Our target was a polyhydroxyalkanoic acid system family protein from Hyphomicrobiales. Its site was a largely hydrophobic surface formed by helices, strands and nearby loops.

The target sequence: MAQPIVVTVSHSLGAAEAQRRIARGLEKGKTELSAVFSAFEADWKANHADLRLVALHQQVTAGLDVFDDVVRVEVSLPWYLSALQDKIAGVLKRQSEKALQIGQG

We started from a 66-residue minibinder with three helices: MSEEKRERAVAVSILVFLLLMIRRLLTGSGSVGEVLEEVEKLAKEYEKMSMEEVLEAALKEVEKNL

Predicted starting complex, target first:
Amino acid sequence: MAQPIVVTVSHSLGAAEAQRRIARGLEKGKTELSAVFSAFEADWKANHADLRLVALHQQVTAGLDVFDDVVRVEVSLPWYLSALQDKIAGVLKRQSEKALQIGQG
Amino acid sequence: MSEEKRERAVAVSILVFLLLMIRRLLTGSGSVGEVLEEVEKLAKEYEKMSMEEVLEAALKEVEKNL
Repeated sequence: MAQPIVVTVSHSLGAAEAQRRIARGLEKGKTELSAVFSAFEADWKANHADLRLVALHQQVTAGLDVFDDVVRVEVSLPWYLSALQDKIAGVLKRQSEKALQIGQG
Repeated sequence: MSEEKRERAVAVSILVFLLLMIRRLLTGSGSVGEVLEEVEKLAKEYEKMSMEEVLEAALKEVEKNL
């Protein structure tokens, strides 16, 4: 059972501003990096985007979910990295749990 | 053999690029082109590494920027 890599990125922008920045940046990246990426696609549905990036015949897909205080990124890895997927997911999961410990100070 | 290493390095580089790009867009620091330049340098190093070394290096780079 393949497990995606889940990364959370904390912010204090509010969902609307965070989504606006991400959407603008993805559109700019699509135009500026078209010589490098053979695919640079973002499909938005409300606060969720499906991303597909392809360079040198390698594809990475991801899902973004934009919330008021965090952006959750779920990344799908190529099959040949799946054997290490638990290690990667474990490391990133521990980092996201530390980020959610907001009252530590 | 070398093709497998290259494929692995490219895939991890795209992963690193995606995560760094999201962070940079949220913080308003830098541009997507600058992120790509940084990742292209990393990709050359990743081509020389074992799979375990590449994944550790990529995770460290992501942790550094998150």

The structures and binding effects here were all computed, so take them as educated guesses that no measurement has confirmed. Edited residues always belong to the binder, and the residues they touch to the target.

## Positions 26 and 59

We checked Leu26 to Asn with Leu59 to Asp in silico, and it looked like a major downgrade in predicted binding. Leu26, on helix 1, had nestled among the target's Val9, Ala18, Ile22 and Val71, while Leu59, on helix 3, had met Ile88, Val91 and Leu92. The variant could not be placed reliably on the target. Burying polar groups in such greasy patches was presumably costly, though either edit could have been responsible. We kept the starting design.

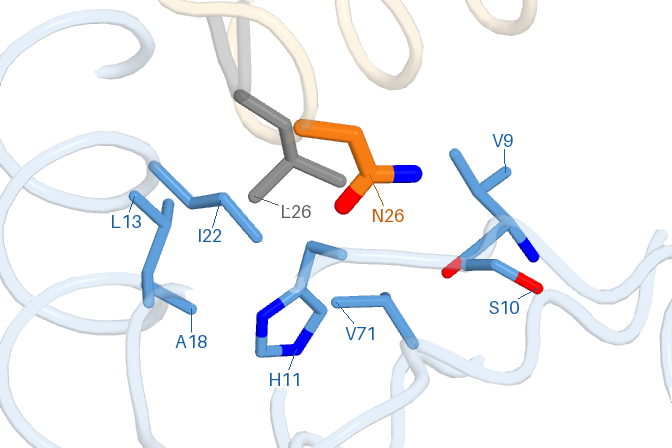
Leu26 to Asn, laid onto the earlier pose near Val9, Ala18, Ile22 and Val71, with the old side chain gray, the new one orange and target residues blue. Throughout, dashed lines are the polar contacts of just the one model drawn; some don't hold up in repeat predictions, and the text doesn't count them.

## Position 55

The Leu55 to Asn variant was predicted to be better able to bind the target. On helix 3, leucine had rested against the target's Leu84 and Ile88. Asparagine kept Leu84 and traded Ile88 for Lys87, while helix 1 rearranged some contacts. Perhaps this spot beside a lysine preferred something less bulky and greasy than leucine. This became the best design so far.

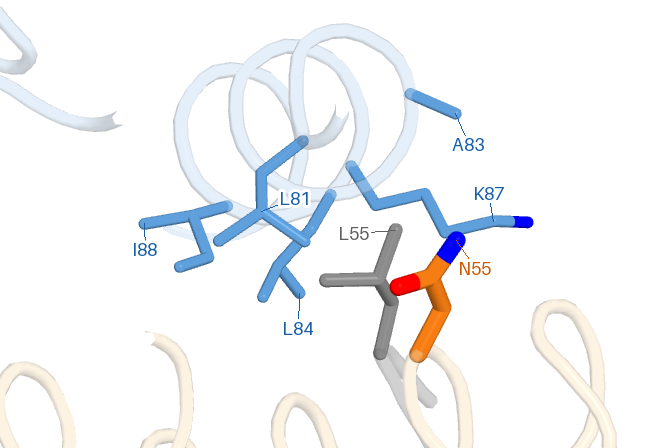
Leu55 to Asn beside the target's Leu84, Lys87 and Ile88.

## Positions 33 and 36

Gly33 to Arg with Leu36 to Met probably improved binding, according to the prediction. Both sat on helix 2. Arginine only grazed the target's Glu32 and Leu33. Methionine kept leucine's contacts with Leu33 and Val36 but exchanged Glu32 for Phe37. Its flexible chain may have suited that hydrophobic patch, or replacing glycine may have steadied the helix. We carried both forward.

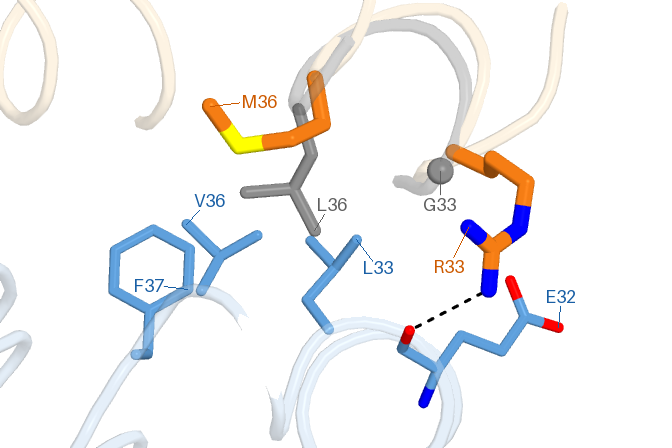
Gly33 to Arg and Leu36 to Met, with the target's Glu32, Leu33, Val36 and Phe37.

## Position 32

With Val32 to Ile introduced, the predicted affinity held about steady. This helix 2 residue already lay against the target's Gly25 and Leu33, and the extra carbon brought in Gly29. Either branched side chain apparently covered the surface well enough, so valine stayed.

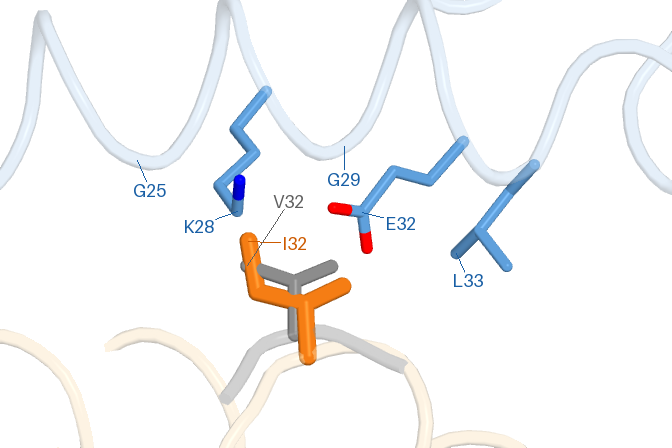
Val32 to Ile near the target's Gly25, Gly29 and Leu33.

## Position 19

The predicted effect of Leu19 to Ala was much weaker binding. Leucine had reached from helix 1 to Val7 on a target strand, whereas alanine made no lasting contact. The binder's Ile14 also lost the target's Ala55 and Gln58, and its Leu15 lost Ile5. The cost may therefore have come from how the helix settled in this particular design, beyond the missing side chain. We kept leucine.

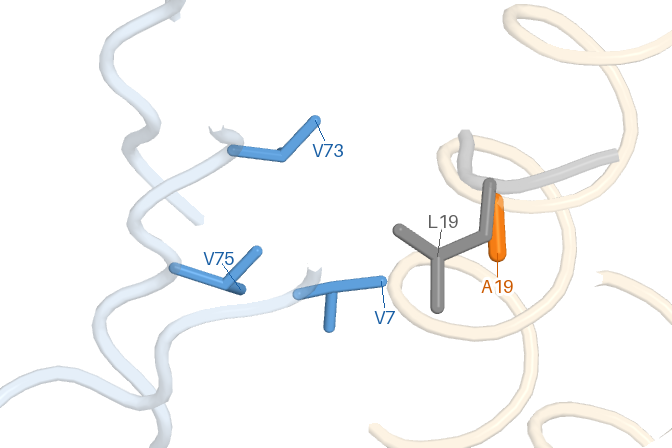
Leu19 to Ala with the target's Val7, Val73 and Val75.

## Positions 7 and 55

Basically, Glu7 to Ala with Asn55 to Ala pushed predicted binding upward. Position 7, early in helix 1, touched the target's Gln58 before and after. Ala55 kept Lys87 and swapped Leu84 for Ile88. Alanine favors helices and takes little room, which may have helped the surfaces settle together, but we could not divide the credit. Both edits joined the best design so far.

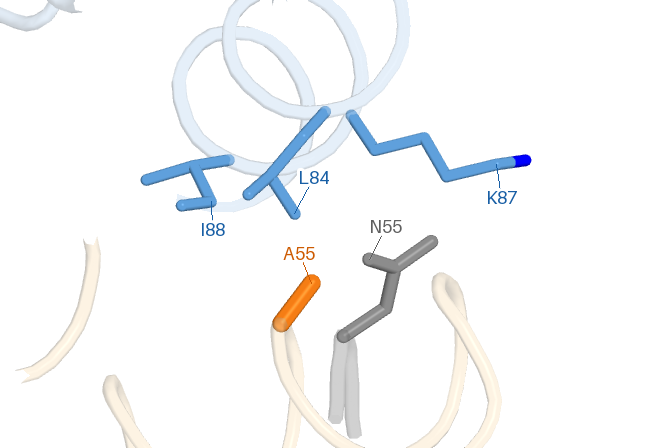
Asn55 to Ala beside the target's Leu84, Lys87 and Ile88.

## Position 23

We checked Arg23 to Lys computationally, and predicted binding looked like a wash. Both residues leaned from helix 1 onto the target's Val9. Each offers a long stalk with a positive tip, which probably made them interchangeable. Arginine remained.

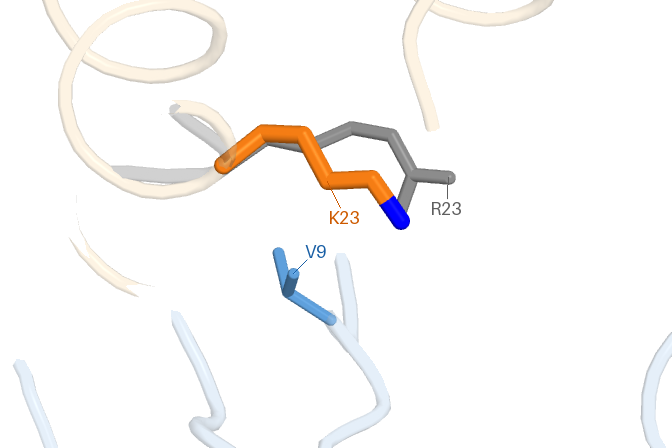
Arg23 to Lys next to the target's Val9.

## Position 62

The Val62 to Ile variant was expected to leave the binder better able to bind. Valine, on helix 3, had found no consistent partner. Isoleucine reached both Val7 on a target strand and Leu92 on a target helix. Here a single extra carbon seemed to close a hydrophobic gap, and because the edit came alone, it earned the credit. We kept it.

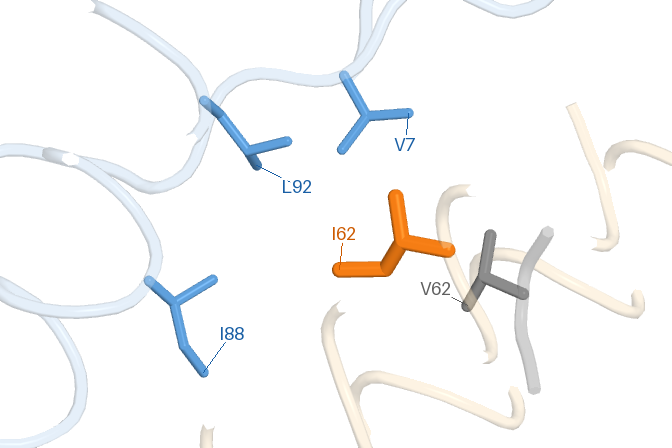
Val62 to Ile among the target's Val7, Ile88 and Leu92.

## Positions 25 and 66

Leu25 to Ala with Leu66 to Gln probably improved binding in the model. Leu25, on helix 1, had pressed on the target's Gly25, while alanine only skimmed Arg21 and Ile22. At the binder's tail, position 66 moved from Val9 to Val7. Less bulk may have let the target helix sit closer, and glutamine may have suited a chain end near water. We adopted the pair.

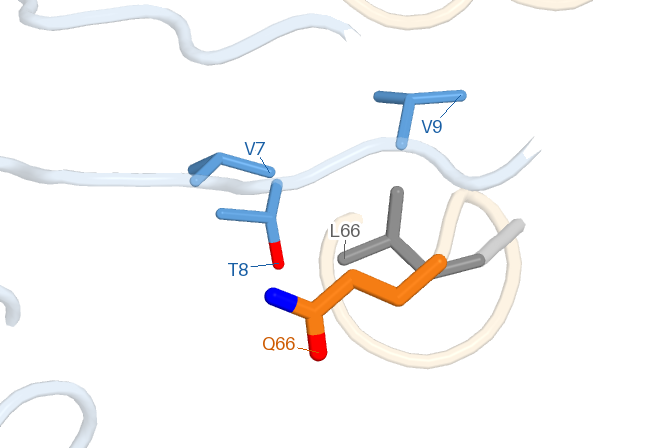
Leu66 to Gln along the target's Val7, Thr8 and Val9.

## Position 18

With Leu18 to Ile introduced, the computed affinity barely moved. The different branching shifted this helix 1 residue from the target's Leu51 to Leu53. Exchanging one strand leucine for another was apparently an even trade, and we stayed with Leu18.

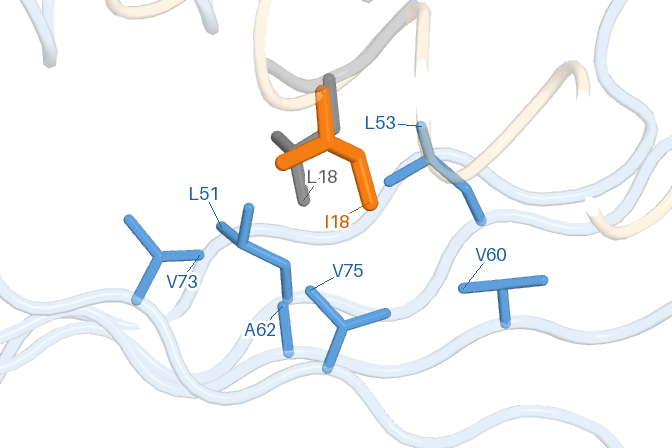
Leu18 to Ile facing the target's Leu51, Leu53 and Val60.

## Positions 11, 22 and 51

The expected effect of Ala11 to Trp, Ile22 to Tyr and Met51 to Ile was far weaker binding. On helix 1, Ala11 had sat lightly against target residues including Val60, Pro78 and Leu81, and the binder's Ile22 had fitted against the target's Ile22, Leu64 and Val73. Met51, on helix 3, had touched Leu84. No dependable binding arrangement emerged afterward. The large rings plausibly crowded the interface, although no edit was isolated. We discarded all three.

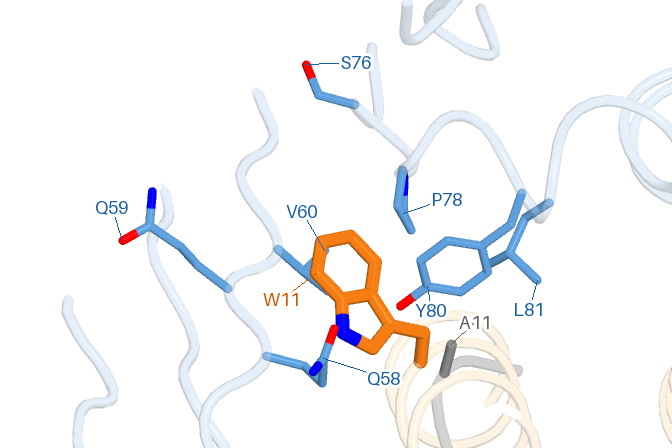
Ala11 to Trp near the target's Gln58, Val60, Pro78 and Leu81.

## Position 59

Basically, Leu59 to Ala left predicted binding where it was. Alanine retained the target's Val91 and Leu92 but gave up Ile88, which the binder's Ala55 picked up, perhaps compensating. Leucine's bulk thus seemed dispensable, suggesting that the earlier failure with aspartate came from its charge or from the accompanying Asn26. Leucine stayed.

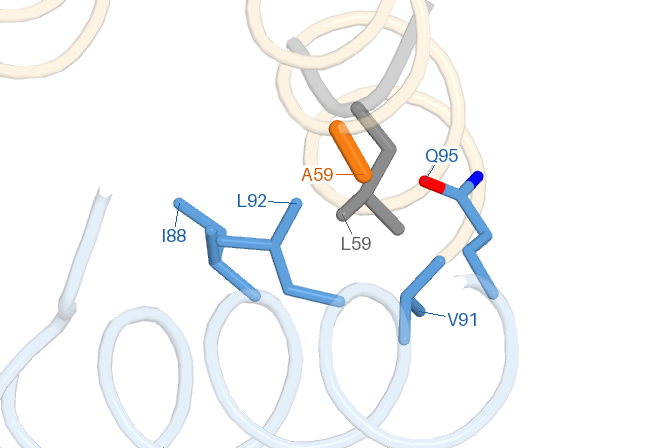
Leu59 to Ala against the target's Ile88, Val91 and Leu92.

## Positions 19 and 51

We checked Leu19 to Ser with Met51 to Ser in silico, and the predicted result was roughly a draw. Leu19 had contacted the target's Val7 and Val73, and Met51 its Leu84. The serines merely brushed Val7 and Leu84. Remember that alanine at 19 had been very costly, a difference these contacts did not explain. The intervening edits or Ser51 may have mattered, so we could not call leucine essential. Neither serine was kept.

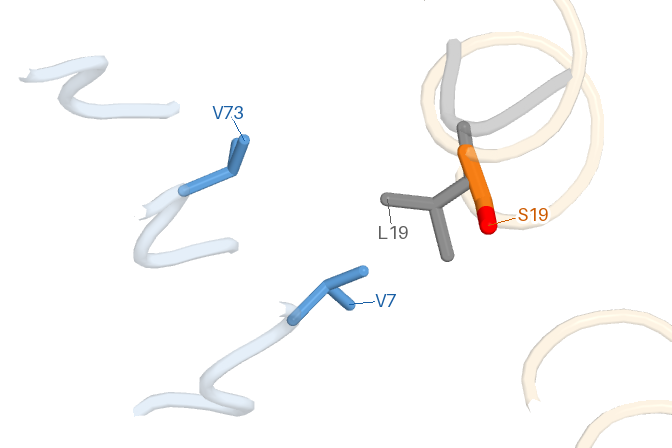
Leu19 to Ser by the target's Val7 and Val73.

## Position 63

The Glu63 to Arg variant was predicted to bind about equally well. Glutamate, late in helix 3, had hydrogen-bonded to the target's Gln95, while arginine only grazed Gln95 and Val91. That bond probably added little, as often happens where water can compete. We retained glutamate.

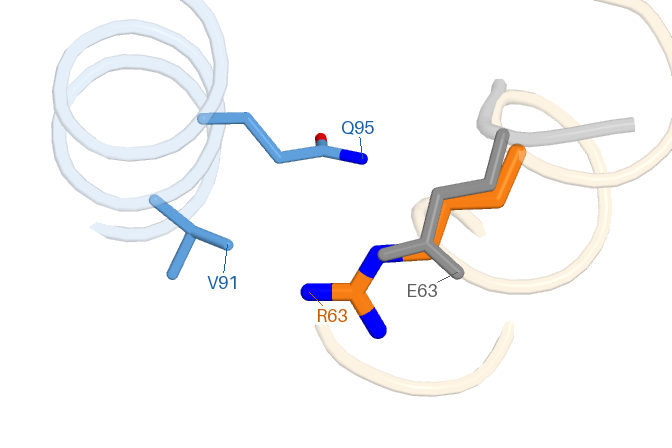
Glu63 to Arg near the target's Val91 and Gln95.

## Positions 15, 29 and 65

Leu15 to Ala, Ser29 to Lys and Asn65 to Val probably improved binding, by the model's estimate. On helix 1, Leu15 had lain on the target's Val75, whereas alanine only skimmed Val60, Val75 and Leu77. Loop position 29 had no regular partner either way. On helix 3, Val65 turned asparagine's glancing touch on Val9 into proper packing. That hydrophobic match was one plausible benefit, and reduced crowding at 15 another. All three went forward.

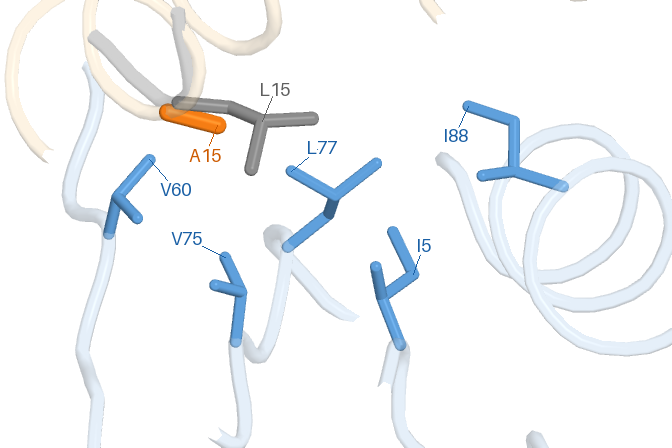
Leu15 to Ala with the target's Val60, Val75 and Leu77.

## Positions 7, 18 and 59

With Ala7 to Leu, Leu18 to Glu and Leu59 to Ile introduced, modelled affinity was essentially unchanged. Leu7 made firmer contact with the target's Gln58. Glu18 loosened its hold on Leu51 and only brushed the surrounding strands, while Ile59 kept Ile88 and Val91 but lost Leu92. Tolerance of a charge on those greasy strands was surprising, and gains and losses may have cancelled. We took none of these edits.

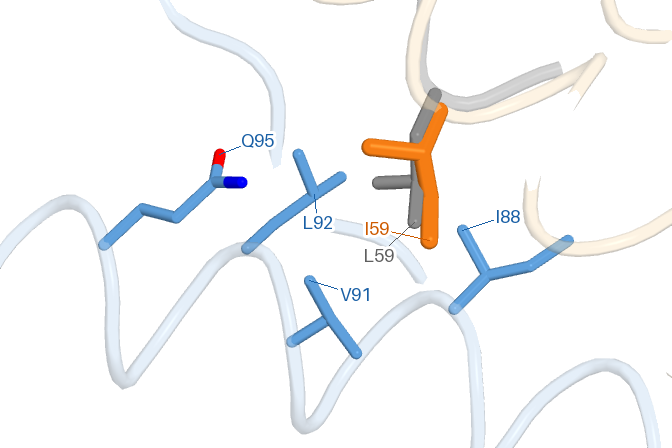
Leu59 to Ile beside the target's Ile88, Val91 and Leu92.

## Positions 58 and 62

The predicted effect of Ala58 to Tyr with Ile62 to Pro was a steep drop in binding. Ala58 had lightly touched the target's Ile88, and Ile62 had bridged Val7 and Leu92. Neither replacement held any contact, and the binder's helix 1 now met Ile88 and Leu92, suggesting a different seating. Proline may have disrupted helix 3, or tyrosine may have been too large. We rejected both.

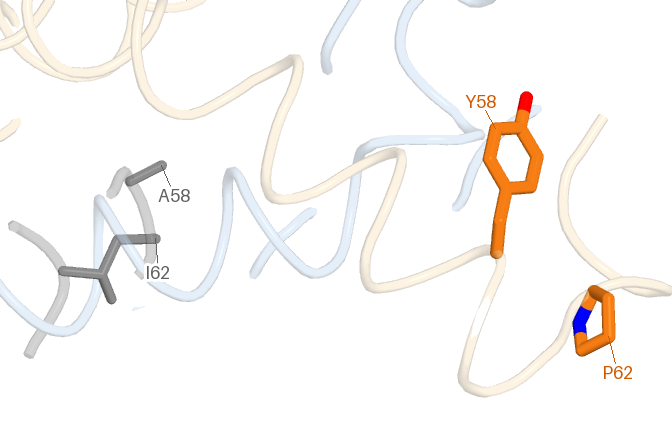
Ala58 to Tyr and Ile62 to Pro, with the earlier binder laid onto the new pose.

## What the target wanted

The overall best was the variant that added Ala15, Lys29 and Val65 to the earlier retained Ala7, Ala25, Arg33, Met36, Ala55, Ile62 and Gln66. It was predicted to bind far better than the start, with a confidently modelled interface.

Its sequence: MSEEKRARAVAVSIAVFLLLMIRRALTGKGSVREVMEEVEKLAKEYEKMSMEEVAEAALKEIEKVQ

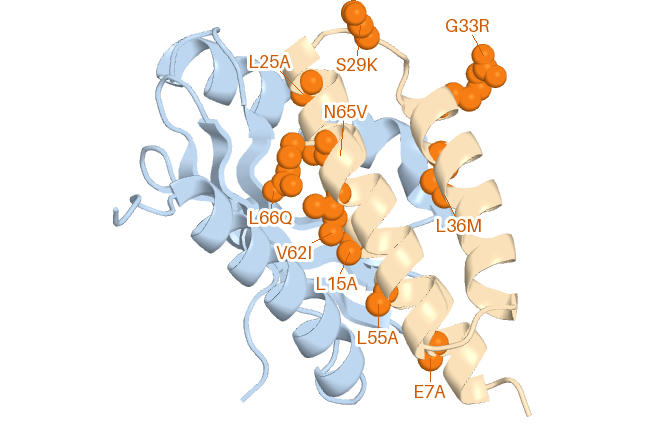
The final complex, with the target pale blue, the binder pale orange and side chains that differ from the start as orange spheres.

So what did the predictions favor? Helix 1 carried a broad hydrophobic face. The binder's Ile14 lay on the target's Leu53 and Val60, Phe17 on Leu33, Phe37 and Phe40, and Leu26 among Val9, Ala18, Ile22 and Val71, with the binder's Leu19 and Ile22 between them. Positions 14 and 17 were never edited, so their importance was inferred from contacts alone. Helix 2 placed Val32 and Met36 against the target's Leu33.

On helix 3, the clearest preference was isoleucine at 62, long enough to reach the target's Val7 and Leu92. Position 55 did better with something smaller than leucine, and 59 accepted nonpolar side chains of different sizes. Alanine at 15 and 25 and valine at 65 were favored within combinations, while positions 18, 23, 32 and 63 had some freedom.

The predictions argued against polar residues at 26 and 59 together, large rings at 11 and 22, and tyrosine at 58 with proline at 62, all tested only in groups. Shortening position 19 was risky. Overall, they favored hydrophobic side chains sized to the available space, on intact helices.